Student: What are we starting with, and how does it sit on the target?

The target is a DUF4277 domain-containing protein from Geobacillus: MNVQVKKVYRNDYLNIISALFKKLGLPQLIDHLVPVDPQCQTRVSDAVQAIIYNLFDGRQALVHVERWAQEIDLEKLVRPGLHPSWLNDDALARHLDRLYGADIHKVISTCLIHIYRKEGLS

The starting design is a 90-residue minibinder: MSSLEVLKAIGNAKSPKEAAKILKEFIESSDVSPRTKAIMRQMLDAFEREVKKDDDDGGGFSPLLRLVAGLIAILLVGLTKEEEEEEKKS

The two are predicted to dock like this:
């Protein structure tokens, strides 16, 4: 009986969603639409992904994301080099404020148009 | 319900409960594999849990919930299109 895996990541589901999010080009598009200072350790897309994957994982409501990020394979789900401590409440709040200020409807609409063009919908 | 119709409906939704109903209708009408439909349902279930937590303010549709609903709609459309691409490869 070997239950010695150091972290058990919940996972075909989140991995599929993460792969799709990336395949659709959404992280790059979000960060283009809502840019942050290049010296920031995180981007708006990091915050968006952490929030939606936390929600989909079902362990916590949209709070305690930093603690949740310590319990999952953050680098696989979001991006290499991303540290859970960078997804603290203040950082997330600042990124969400940037996103809200950029008009969420416009961001979502632009992502939709991008998907239609990328998928070759006709 | 078409991909364009779900996206326009989500943009016009007046409440999180209405958004959840729109997503559910799209999922139920989608012609996708049982595995893909299960993934779609898991995303809807997560959204519905958040809607229930926020039910004391049913007149409001918070910016965060609007973002999540919109992103779910995008991901649902993406799953449908990805499955269509896989069918063409065979």

Tutor: All structures and outcomes here are computed, not measured. The binder's helices 3 and 4 lie against a largely hydrophobic, helical surface that includes the target's Y13, I17, L20, F21, L55, F56 and I108. Binder helix 1 reaches target L112 and Y116. Each variant is compared with the incumbent, the best design so far.

Student: What does Q42->R do in binder helix 3?

Tutor: Predicted binding is stronger. Glutamine rests against target Y13; arginine does too, and adds a hydrogen bond to the backbone of target D57. That bond probably outweighs having the target's positive R10 nearby. This variant becomes the incumbent.

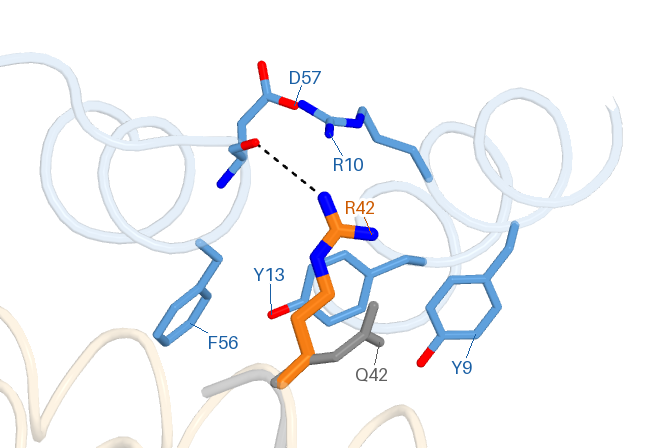
Q42->R near target R10, Y13 and D57, with the old side chain gray, the new one orange and target residues blue. Each close-up shows one of several predicted models, with close polar atoms joined by dashes; the text follows the consensus of the predictions, so the two can differ.

Student: And M43->L, next door?

Tutor: Predicted affinity is much lower. Methionine touches target Y13, I17 and F56, with a backbone hydrogen bond to Y13. Leucine retains only I17 and F56, so its branched shape may fit less well.

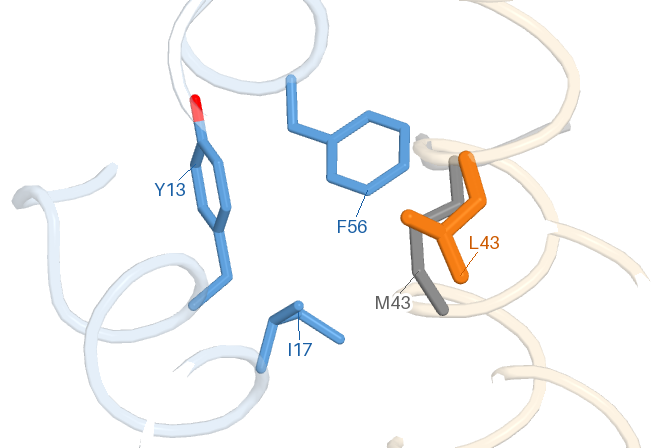
M43->L with target Y13, I17 and F56.

Student: What about R49->K/L64->A, in helices 3 and 4?

Tutor: Predicted binding is far weaker. Binder R49 only grazes target L55 and G58, as L64 does target I51 and Y100. The variant cannot be placed reliably, and such light contacts don't explain why.

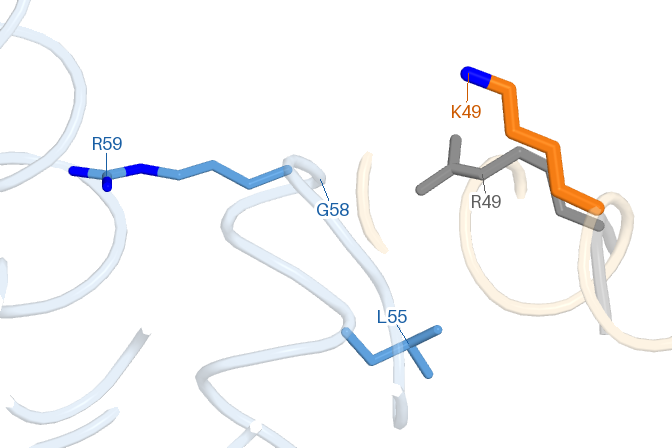
R49->K with target L55, G58 and R59.

Student: How does E50->D/P63->T fare, in the same helices?

Tutor: It has much lower predicted affinity. Aspartate still meets target L55, while threonine keeps proline's contact with target Y100 and adds I104. The contacts leave the drop unexplained.

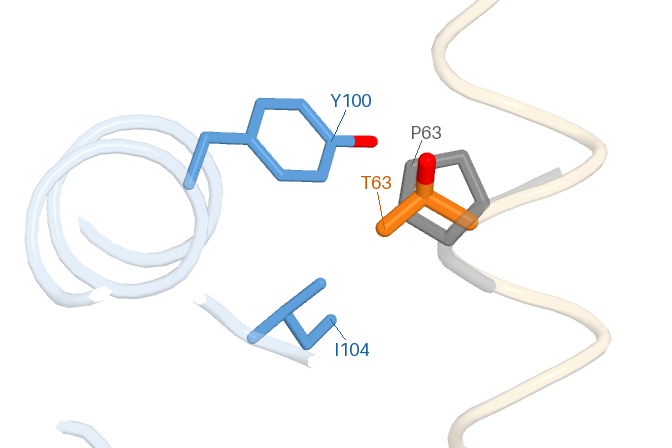
P63->T with target Y100 and I104.

Student: Suppose helix 3 takes M43->L/R49->H?

Tutor: Binding is predicted to be much weaker. There is no dependable pose to show what becomes of methionine's contacts. M43->L is costly alone, so we can't single out the histidine.

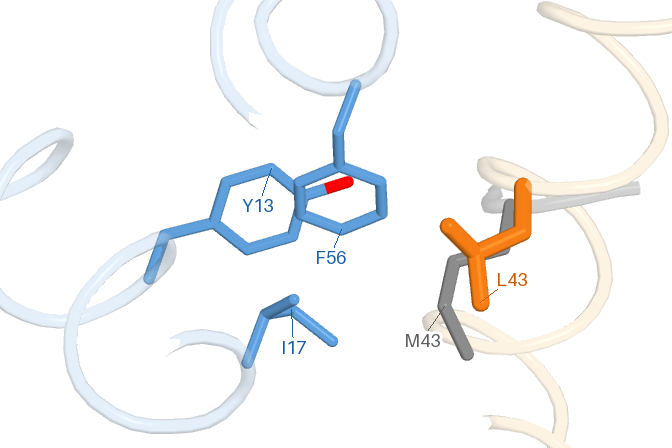
M43->L, from the paired substitution, with target Y13, I17 and F56.

Student: What happens with L75->R in helix 4?

Tutor: Predicted affinity falls sharply. Leucine sits against target I17, L20 and F21. The binder now adopts another pose, with arginine touching target I104 and I108 and hydrogen-bonding to the backbone of Y100 and A102. The original hydrophobic patch presumably accommodates a charge poorly.

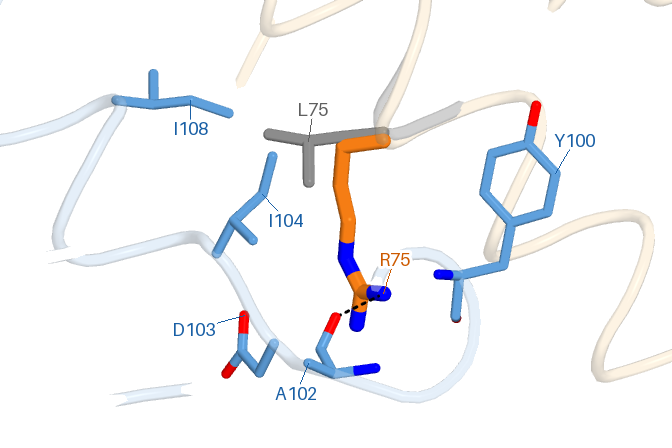
L75->R near target Y100, A102, I104 and I108, with the old binder laid onto the new pose.

Student: And R42->A, back in helix 3?

Tutor: Predicted binding is far weaker. Alanine still touches target Y13 but cannot supply the side-chain hydrogen bond to D57's backbone, which suggests that reach and a polar tip matter here.

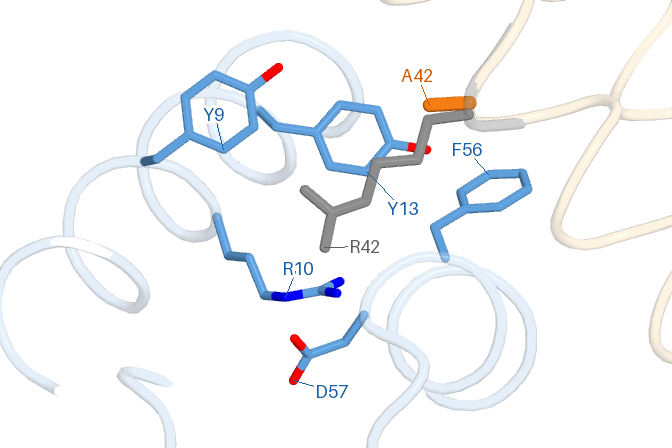
R42->A with target Y13, F56 and D57.

Student: What about L4->I/L75->K, in helices 1 and 4?

Tutor: This gives much lower predicted affinity. The pose changes, and position 4 loses target Y116. Lysine leaves leucine's patch, touching target I104 and hydrogen-bonding to A102's backbone. The resemblance to L75->R points toward the charge, though the substitutions aren't separated.

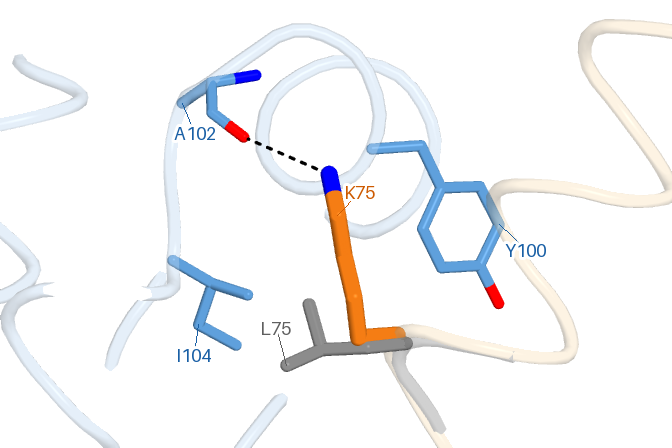
L75->K near target Y100, A102 and I104, with the old binder laid onto the new pose.

Student: How does R42->D compare?

Tutor: Predicted binding weakens greatly. Aspartate keeps target Y13 but loses the hydrogen bond to D57's backbone. An acid might suit target R10, yet this one is short and could be repelled by D57.

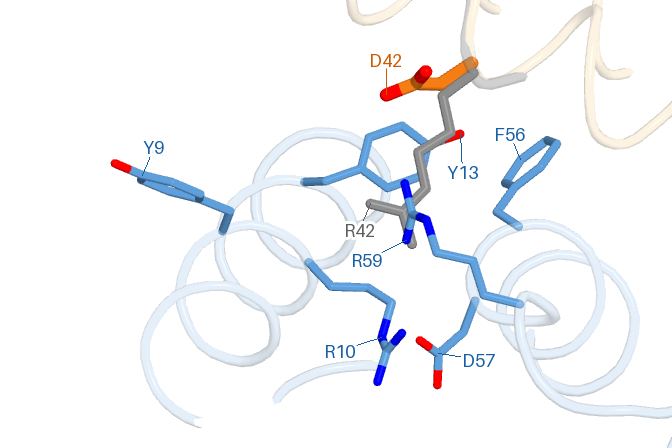
R42->D with target R10, Y13 and D57.

Student: And L75->E?

Tutor: Predicted affinity is lower, though the drop is smaller than with arginine. In an altered pose, glutamate hydrogen-bonds to target H105 and touches I108. Neither sign of charge stays in leucine's hydrophobic patch.

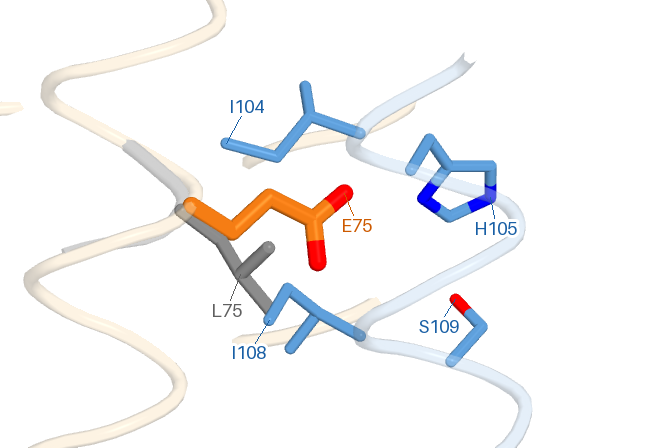
L75->E near target H105 and I108, with the old binder laid onto the new pose.

Student: What does V68->F do in helix 4?

Tutor: Predicted binding is about the same. Valine touches target L55, and the larger ring also reaches I52 and F56. However, binder I39 loses target I16 and M43 loses I17, so gains and losses may cancel. The incumbent still carries only Q42->R.

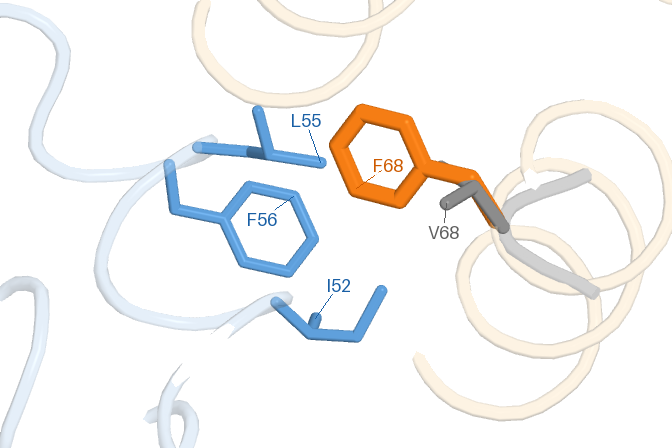
V68->F with target I52, L55 and F56.

Student: What about M43->I/G70->N, in helices 3 and 4?

Tutor: Predicted affinity hardly changes, so the incumbent stays. Isoleucine keeps target Y13, I17 and F56 without the backbone hydrogen bond. Asparagine rests on target I108, which glycine only brushes. Isoleucine may fit better than leucine, or asparagine may offset a loss.

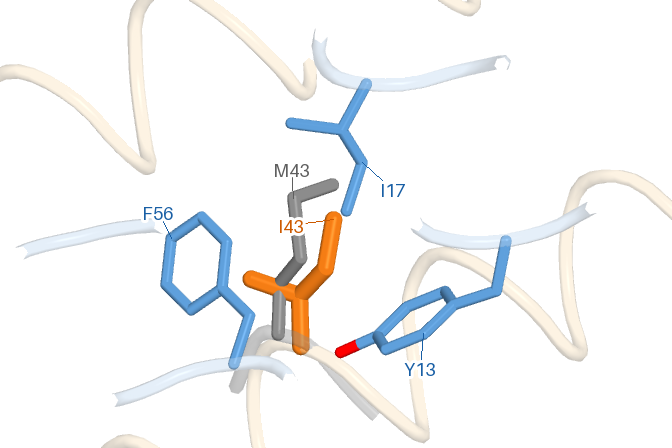
M43->I with target Y13, I17 and F56.

Student: And R66->S/G70->A, both in helix 4?

Tutor: Predicted binding is stronger. Arginine skims target H105 and I108, and serine only I108. Alanine settles against target L112, which glycine scarcely reaches. Binder L4 and V77 gain target E119 and L7 gains I115, while L67 loses L99. Alanine's methyl may fill a gap and steady the helix, but neither substitution can take sole credit. Both join Q42->R in the new incumbent.

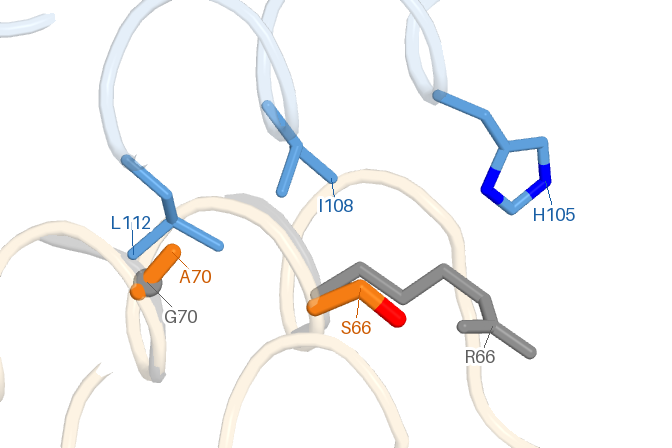
R66->S/G70->A with target H105, I108 and L112.

Student: From there, what does R42->I/A70->I do?

Tutor: Predicted affinity is lower. In this incumbent, R42 forms a salt bridge with target D57 and hydrogen-bonds to the backbone of F56 and D57. Isoleucine keeps only the Y13 contact, while position 70 shifts from target L112 to I108. Losing the polar bonds fits the other replacements of R42, though bulk at 70 could contribute.

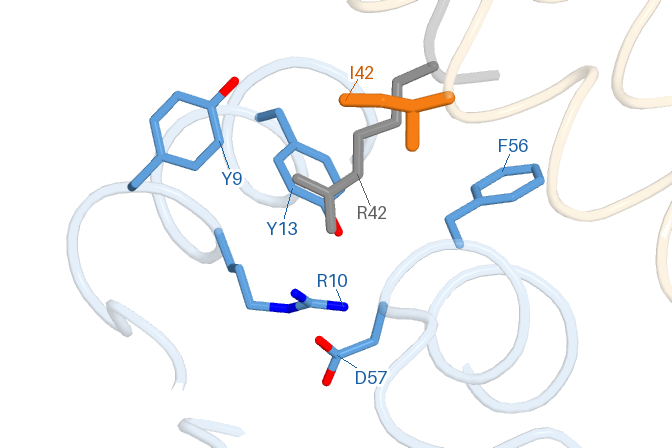
R42->I with target Y13, F56 and D57.

Student: How about S3->N/L4->K in helix 1?

Tutor: Predicted binding is essentially unchanged. Asparagine hydrogen-bonds to target E119, which serine merely grazes, and lysine keeps leucine's contacts with Y116 and E119. Binder E85 also gains a salt bridge with target K23, but the variant isn't kept.

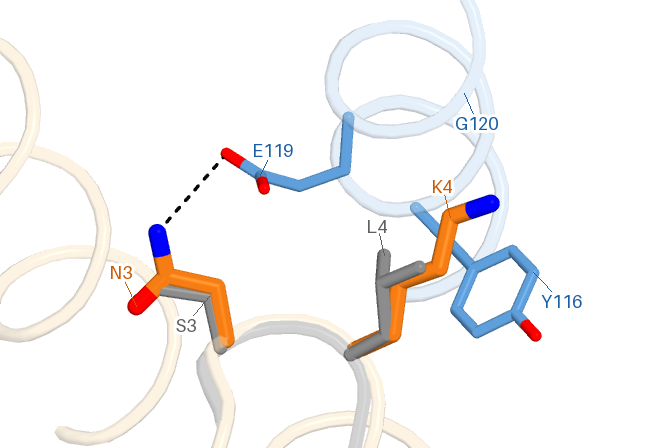
S3->N/L4->K with target Y116, E119 and G120.

Student: And L4->K alone?

Tutor: Again, predicted affinity is about level. Lysine's long carbon chain can apparently stand in for leucine against target Y116 and E119. The incumbent remains.

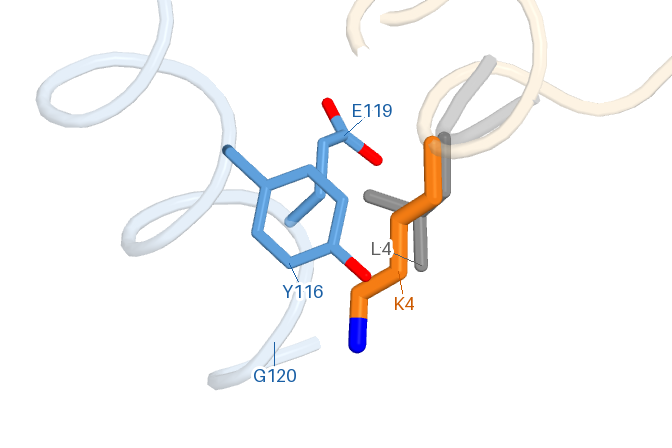
L4->K with target Y116, E119 and G120.

Student: What about L7->P/A46->G, in helices 1 and 3?

Tutor: Predicted binding is much weaker. Position 7 trades target I115 and Y116 for L112. Alanine at 46 sits against target L55 and F56, whereas glycine just brushes L55. Both new residues tend to destabilize helices, so either could be responsible.

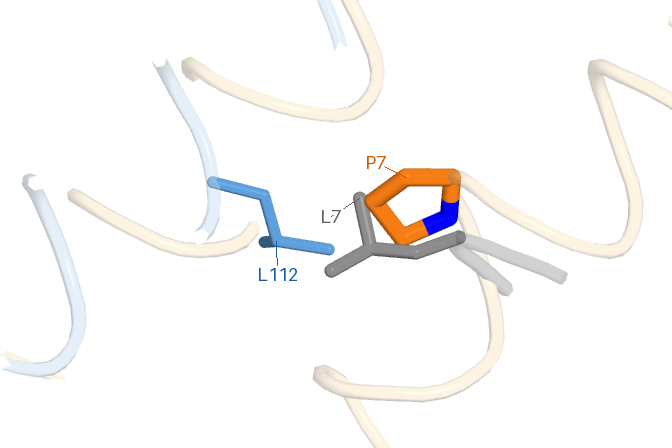
L7->P near target L112, with the old binder laid onto the new pose.

Student: Which design comes out best overall?

Tutor: The one carrying Q42->R/R66->S/G70->A. Its predicted binding is far stronger than the starting design's, and its interface is modelled with confidence.

Its sequence is: MSSLEVLKAIGNAKSPKEAAKILKEFIESSDVSPRTKAIMRRMLDAFEREVKKDDDDGGGFSPLLSLVAALIAILLVGLTKEEEEEEKKS

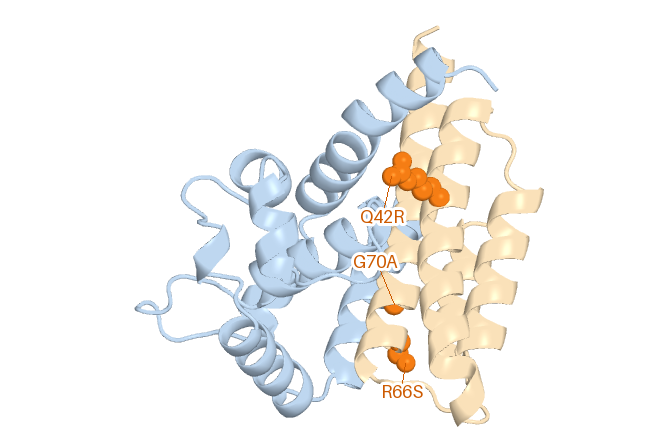
The final complex, with the target pale blue, the binder pale orange and the side chains that differ from the start as orange spheres.

Student: So what does this target want from a binder?

Tutor: The predictions favor a hydrophobic face with a polar anchor. The anchor is arginine at binder position 42, lying against target Y13 and bonding to D57 and the neighboring backbone. The face needs leucine at 75 against target I17, L20 and F21, and methionine, or possibly isoleucine, at 43 against I17 and F56. Binder L71, I72 and I74 extend that surface in the model, though none is varied. Alanine at 70, against target L112, is favored together with serine at 66. Position 4 accepts lysine and 68 accepts phenylalanine, without predicted gain.

The predictions argue against charge at 75, leucine at 43, short or nonpolar replacements for R42, and proline at 7 combined with glycine at 46. Even the modest-looking pairs R49->K/L64->A and E50->D/P63->T are strongly disfavored, so those positions are best left as they are.